# Minibinder mutations at a cupin interface

The target is a cupin from Actinomycetes.

Target sequence: MTGHHDPVALPGLAAELLAEARRQDSRRAARTVASRSSQRATVIALAEGADLGKHDAPPAATLQVLSGKARLETADQAWELGSGDLLPIPPERHGLHAVTDTVVLLTVALR

Starting binder sequence: SEEALERIKEEVKRIVREKMRELGLDAVEVAEKYYEELMARIQEVFGKDGVIEFPVWMEGDEIKVSVIVGPDAER

Co-folded model of the target and the binder:
């Protein structure tokens, strides 16, 4: 977990985490790249077909797709997301499905 | 399983509340200060690579916890 003021080379980290995800039974890998006060940012790699289970939304969060294609789902809606898209996460329980090998940046604000 | 998920959320809330009282910090500050300990507790239930993140925040006086895991951890 990084709490320093150094730039993070996201393309390289994303490739590293995706390779790790492919090797793991969970088919997921993540690394928190910023954690300070009330803000946290985590890079999450999902090998094709992997999911994040449904969970509650924190007060404010965004999901940016760094590469790949994914689908964010709530009970009643779904968003198809591709590389470069940024979605303000809906204030509902939601999950994420990797349509292809996917890497996302999850940023949460806790206050 | 959802039961395990709810049990761990309640345990995290209990720990956070105790530390808030002990240290005079809010829930967000406590969760940041004790992040590694809390993560280790959650990982005991779901495994080290089964937990992505666990945001902690306040809604009014209520402590809220979200635990981001894969669907296989819900069994």
């Amino acid at each position: 977990m990084t709490g320093h003021h150094d730039p993070v080379a996201l393309p390289g980290l994303a490739a590293e985490l995706l390779a790790e995800a492919r090797r793991q039974d969970s088919r997921r890998a993540a690394r928190t790249v910023a954690s300070r006060s009330s803000q946290r940012a985590t890079v999450i790699a999902l090998a094709e077909g992997a999911d994040l289970g449904k969970h509650d939304a924190p007060p404010a969060a965004t999901l940016q797709v760094l590469s790949g294609k994914a689908r964010l789902e709530t009970a009643d809606q779904a968003w198809e997301l591709g590389s470069g898209d940024l979605l303000p996460i809906p204030p509902e329980r939601h999950g994420l499905h990797a349509v292809t090998d996917t890497v996302v940046l999850l940023t949460v604000a806790l206050r | 399983s959802e039961e395990a998920l709810e049990r761990i959320k309640e345990e995290v809330k209990r720990i956070v509340r105790e530390k808030m009282r002990e240290l005079g910090l809010d829930a967000v500050e406590v969760a940041e200060k004790y992040y590694e300990e809390l993560m280790a507790r959650i990982q005991e239930v779901f495994g080290k690579d089964g937990v992505i993140e666990f945001p902690v925040w306040m809604e009014g006086d209520e402590i809220k916890v979200s635990v981001i895991v894969g669907p296989d951890a819900e069994r």

All structures and binding effects here are computed predictions, and none has been measured.

## The binder's loops and first strand

Candidate 1 makes the mutation E74L in the starting design, our initial baseline. The binder's loop residue E74 only grazes target G53 and K54. Is this variant worth pursuing for binding?

Prediction: Not for binding, which is about unchanged, so the baseline stays. Binder L74 and P71 both settle against target G53, apparently to little benefit.

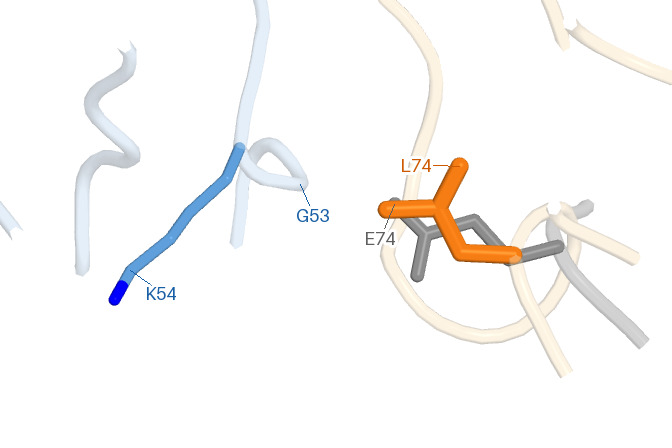
E74L beside target G53 and K54, with the old side chain gray, the new one orange and target residues blue. These views use one predicted model apiece and draw its polar contacts as dashes; the text follows the consensus of the predictions, so the two can differ.

Candidate 2 carries D49L, replacing a loop aspartate that brushes target Q24, S26 and R28. Would you keep it or drop it?

Prediction: Drop it; expected binding suffers. The binder cannot be placed reliably on the target. Aspartate may suit these polar surroundings better than leucine does.

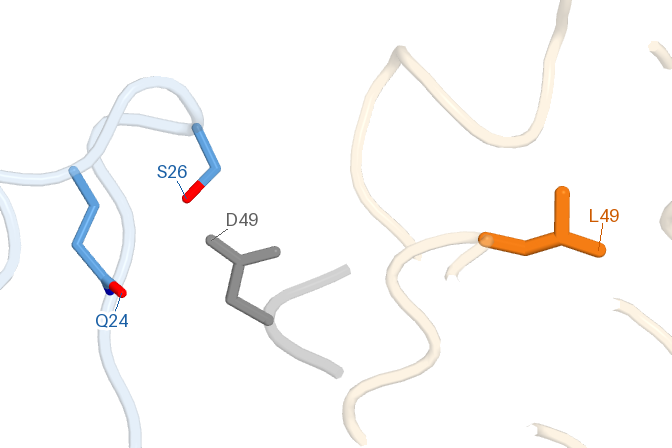
D49L, overlaid on the baseline's pose, with target Q24 and S26.

Candidate 3 introduces V56W in the first strand, where valine makes marginal contact with target L110. Which word fits its binding, stronger or weaker?

Prediction: Weaker, by a wide margin. No dependable bound structure emerges. Tryptophan may be too bulky for the space valine occupies.

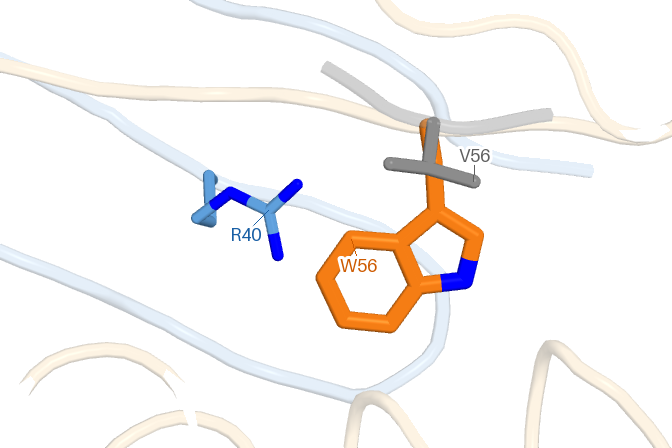
V56W with target R40.

## The second helix

Candidate 4 has V28E. This valine in the second helix rests against target L110 and R111. Is the mutation a help, a hindrance or neither?

Prediction: A hindrance. The modelled complex is too uncertain to show new contacts, but a charge is plausibly unwelcome beside the nonpolar target L110.

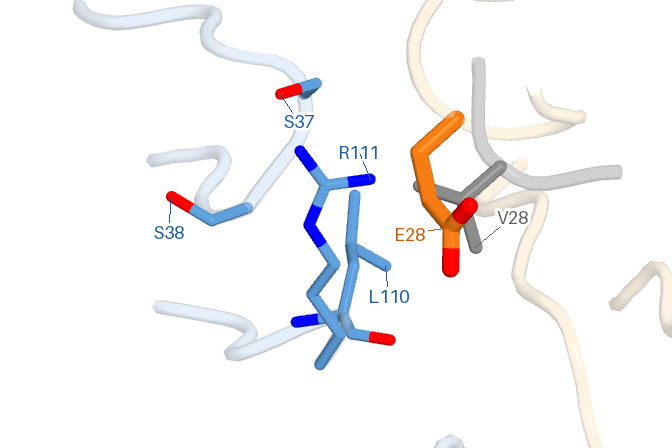
V28E with target S37, S38, L110 and R111.

Candidate 5 makes E32Y, one helical turn along. The glutamate hydrogen-bonds to target S35 and forms a salt bridge with target R40. Is this variant worth pursuing?

Prediction: Yes, it is expected to bind better and becomes the baseline. Y32 lies against target R36 and S37, while binder E29 gains a salt bridge to target R111. The ring's broad surface and the new charge pair probably outweigh the lost polar contacts.

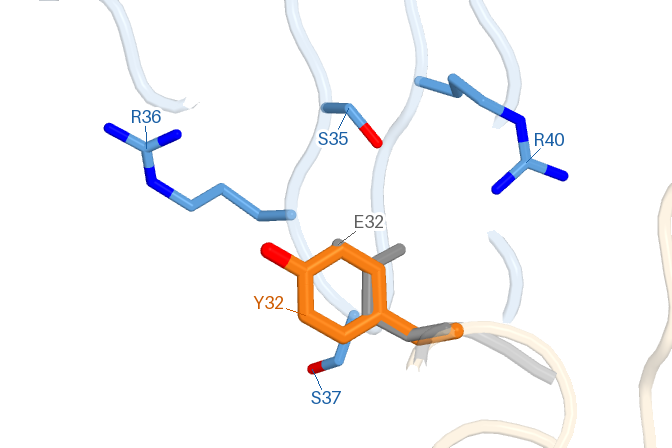
E32Y with target S35, R36, S37 and R40.

## The C-terminal loop and the helices

Candidate 6 carries P71S, replacing a loop proline that leans on target D51. Would you keep it or drop it?

Prediction: Keep it; computed binding improves, and S71 joins the baseline. Its backbone hydrogen-bonds to the backbone of target D51. Unlike proline, serine has an amide hydrogen and a flexible backbone, either of which could enable this pairing.

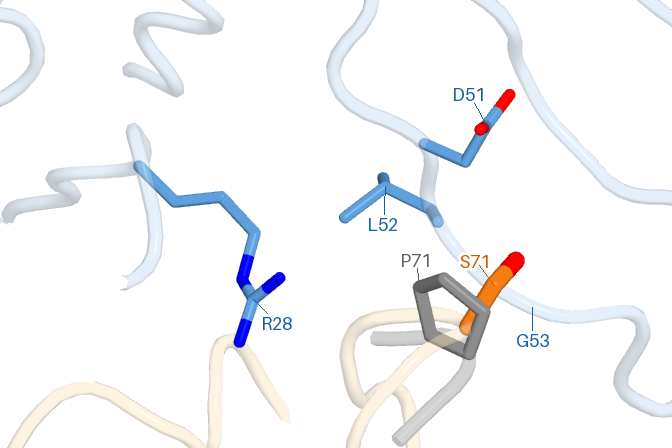
P71S with target R28, D51, L52 and G53.

Candidate 7 introduces K9N in the first helix, where lysine sits near another positive charge, target R93. Is binding stronger or weaker?

Prediction: Neither; it is about equal, and the baseline retains K9. N9 makes no lasting contact with the target. Removing the nearby like charge seems to matter little.

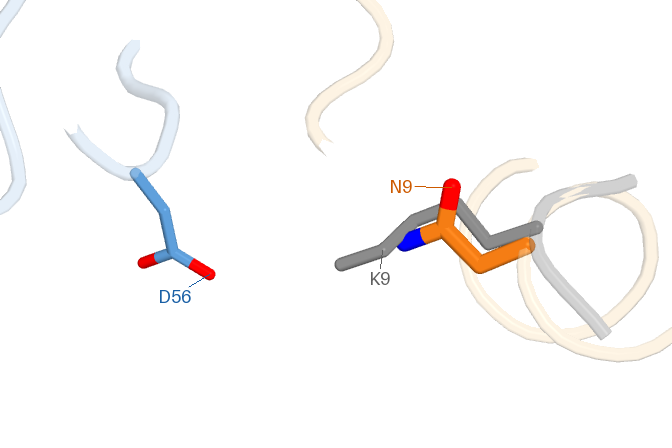
K9N with target D56.

Candidate 8 has E36V in the second helix. The glutamate only just reaches target M1. What is your verdict: help, hindrance or neither?

Prediction: A large hindrance. V36 has no consistent target partner, and the backbone bond between binder S71 and target D51 disappears. The local contacts do not explain so large an effect.

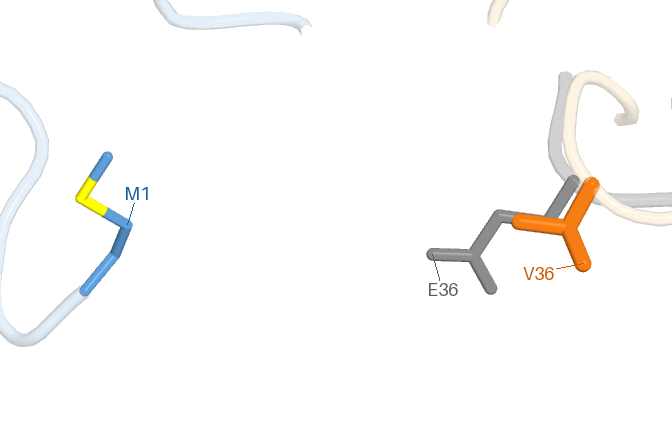
E36V with target M1.

Candidate 9 makes G70N, at a loop glycine that skims target R28, D51, L52 and G53. Is it worth pursuing for binding?

Prediction: No, it is modelled to bind far worse. N70 presses on target R28, but binder D72 loses its salt bridge to that arginine, and binder S71 loses its backbone bond to target D51. A side chain here probably pushes the loop out of position.

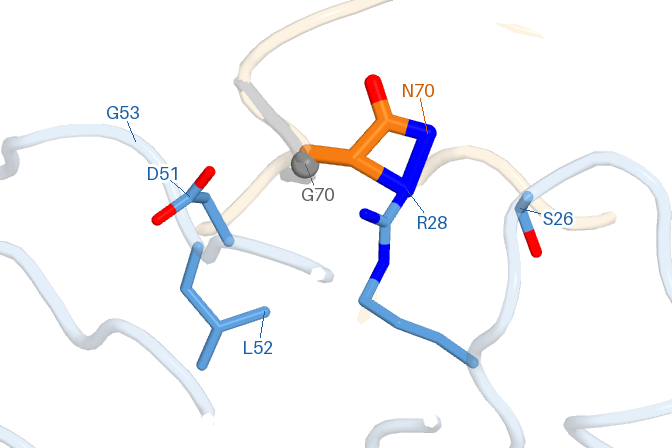
G70N with target S26, R28, D51, L52 and G53.

## The patch around target L110 and R111

Candidate 10 carries V28D, changing the helix valine that sits against target L110 and R111. Would you keep it or drop it?

Prediction: Drop it; predicted binding suffers. D28 still touches target L110 and forms a salt bridge with R111. Binder D49 also gains a backbone hydrogen bond to target R28, and binder W57 reaches target L110. These additions may not repay the cost of partly shielding a carboxylate from water.

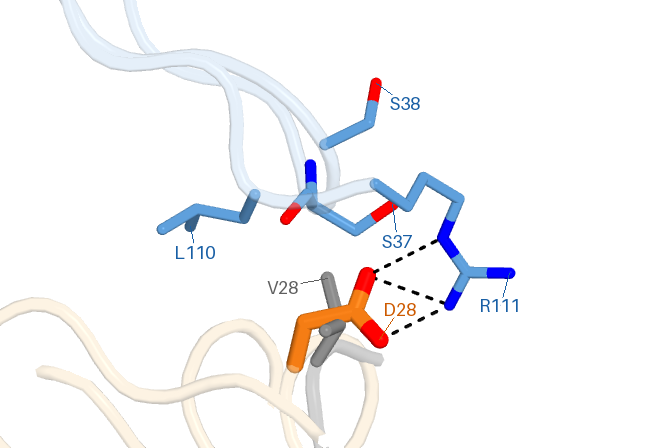
V28D with target S37, S38, L110 and R111.

Candidate 11 introduces V28T, giving the same neighbour of target L110 and R111 a hydroxyl in place of a methyl. Choose a word for its binding: stronger or weaker?

Prediction: Weaker, although T28 touches both target residues. With glutamate, aspartate and the similarly shaped threonine all falling behind valine, nonpolar character is probably what matters here.

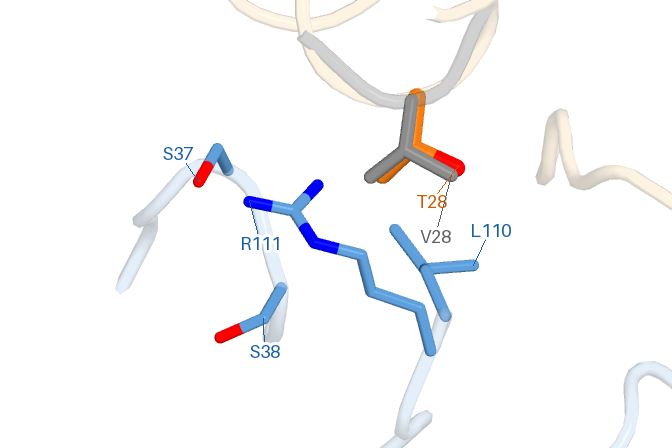
V28T with target S37, S38, L110 and R111.

## Along target D51 to D56

Candidate 12 has G70I. The baseline glycine lightly touches target R28, D51, L52 and G53. Does the mutation help binding, hinder it or do neither?

Prediction: It hinders. I70 lies against target R28, which again loses its salt bridge with binder D72. Polar and nonpolar replacements both fare worse, suggesting that the loop needs glycine's small size or backbone freedom.

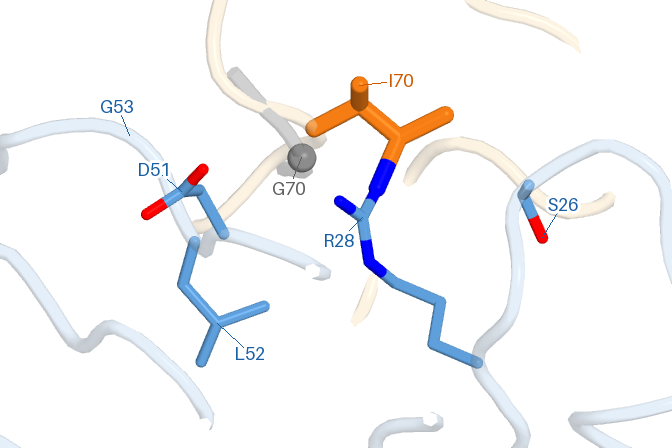
G70I with target S26, R28, D51, L52 and G53.

Candidate 13 makes S66R in the second strand. Serine nestles against target D56 and hydrogen-bonds to its backbone. Is this variant worth pursuing?

Prediction: No, expected binding is much worse, and no trustworthy bound arrangement is found. Although its charge complements aspartate, arginine is probably too long for this close approach.

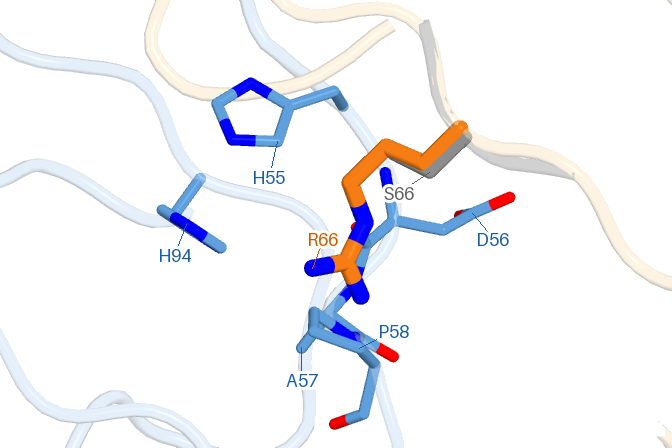
S66R, overlaid on the baseline's pose, with target H55, D56, A57, P58 and H94.

## Along target S35 to R40

Candidate 14 carries Y32N, replacing the helix tyrosine that lies across target S35, R36 and S37. Would you keep it or drop it?

Prediction: Drop it; modelled binding declines. N32 hydrogen-bonds to target R40 and the backbone of target S37, while binder E29 loses its salt bridge to target R111. As with glutamate, polar contacts here seem worth less than the ring's packing.

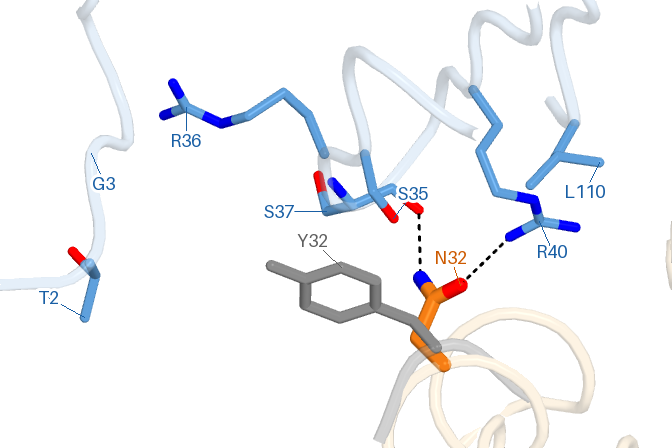
Y32N with target T2, G3, S35, R36, S37, R40 and L110.

## The target loop from G53 to D56

Candidate 15 introduces E74L into the current baseline, where the glutamate rests on target G53 and hydrogen-bonds to the backbone of target K54. Is binding stronger or weaker?

Prediction: Stronger, and L74 enters the baseline. Leucine covers target G53 without the hydrogen bond, and binder V28 gains contact with target S38. The same mutation is neutral in candidate 1, before E32Y and P71S. Perhaps the loop now presents leucine better, though neither mutation can be singled out as the cause.

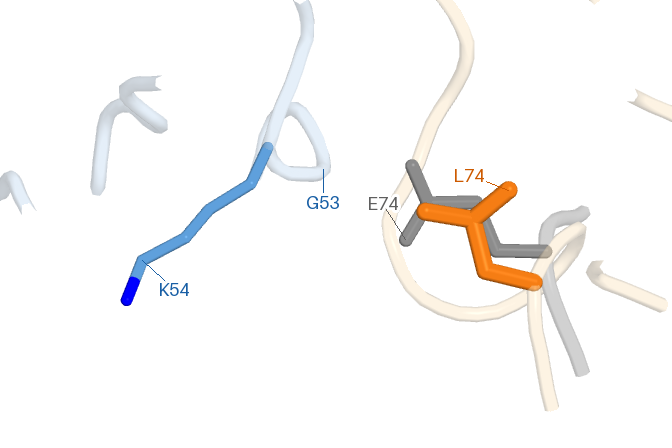
E74L with target G53 and K54.

Candidate 16 has S66T, at the strand serine that touches target D56 and hydrogen-bonds to its backbone. What is your verdict: help, hindrance or neither?

Prediction: A help, so T66 is carried forward. It preserves both contacts, and binder S71 gains hydrogen bonds to target D51. Binder K9 loses a salt bridge with target D56 along with its proximity to target R93, and binder V28 leaves target S38. Threonine favors strands and may steady this one while retaining the hydroxyl.

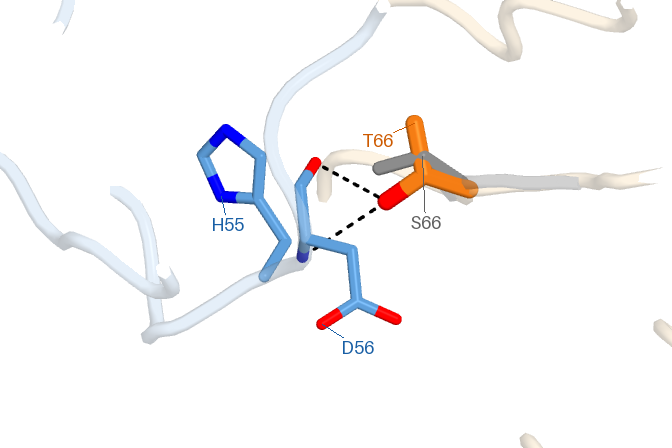
S66T with target H55 and D56.

## The whole interface

The best design is candidate 16, combining E32Y, S66T, P71S and E74L. It is predicted to bind far better than the start, and its interface is modelled with confidence.

Final binder sequence: SEEALERIKEEVKRIVREKMRELGLDAVEVAYKYYEELMARIQEVFGKDGVIEFPVWMEGDEIKVTVIVGSDALR

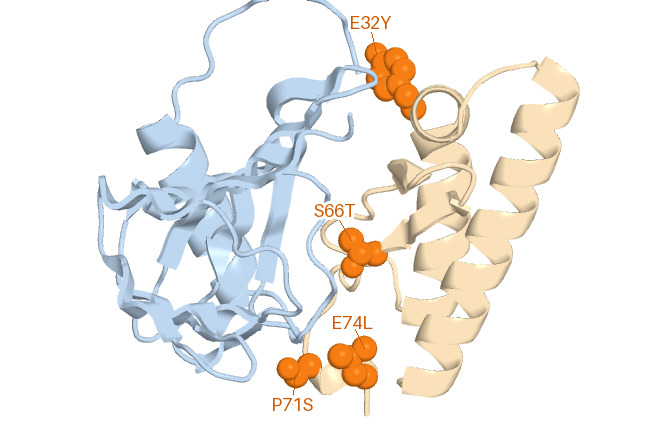
The final complex, with the target pale blue, the binder pale orange and side chains that differ from the start as orange spheres.

Along the target's D51 to D56 stretch, the predictions favor a close fit to the backbone. The binder does best with a small hydroxyl side chain at 66, preferably threonine, plus glycine at 70, serine rather than proline at 71 and, in this setting, leucine at 74. Binder V69 pairs with the backbone of target G53, and binder I68 rests on target L52 and H55.

On the binder's second helix, the predictions favor nonpolar valine at 28, against target L110 and R111, and aromatic tyrosine at 32, against target R36 and S37.

Other modelled contacts come from positions left unvaried. Binder I52 meets target A30, I44 and L52, while binder P55 and W57 cover the target's P58 and P59 patch. Salt bridges link binder D26 and E29 to target R111, binder E53 to target R40, and binder D72 to target R28.

The predictions argue against polar or acidic residues at binder position 28, any of the tested side chains at 70, and bulky replacements at 56 or 66. They also disfavor trading the acids at 36 and 49 for nonpolar residues, even though those acids can appear to touch the target only lightly.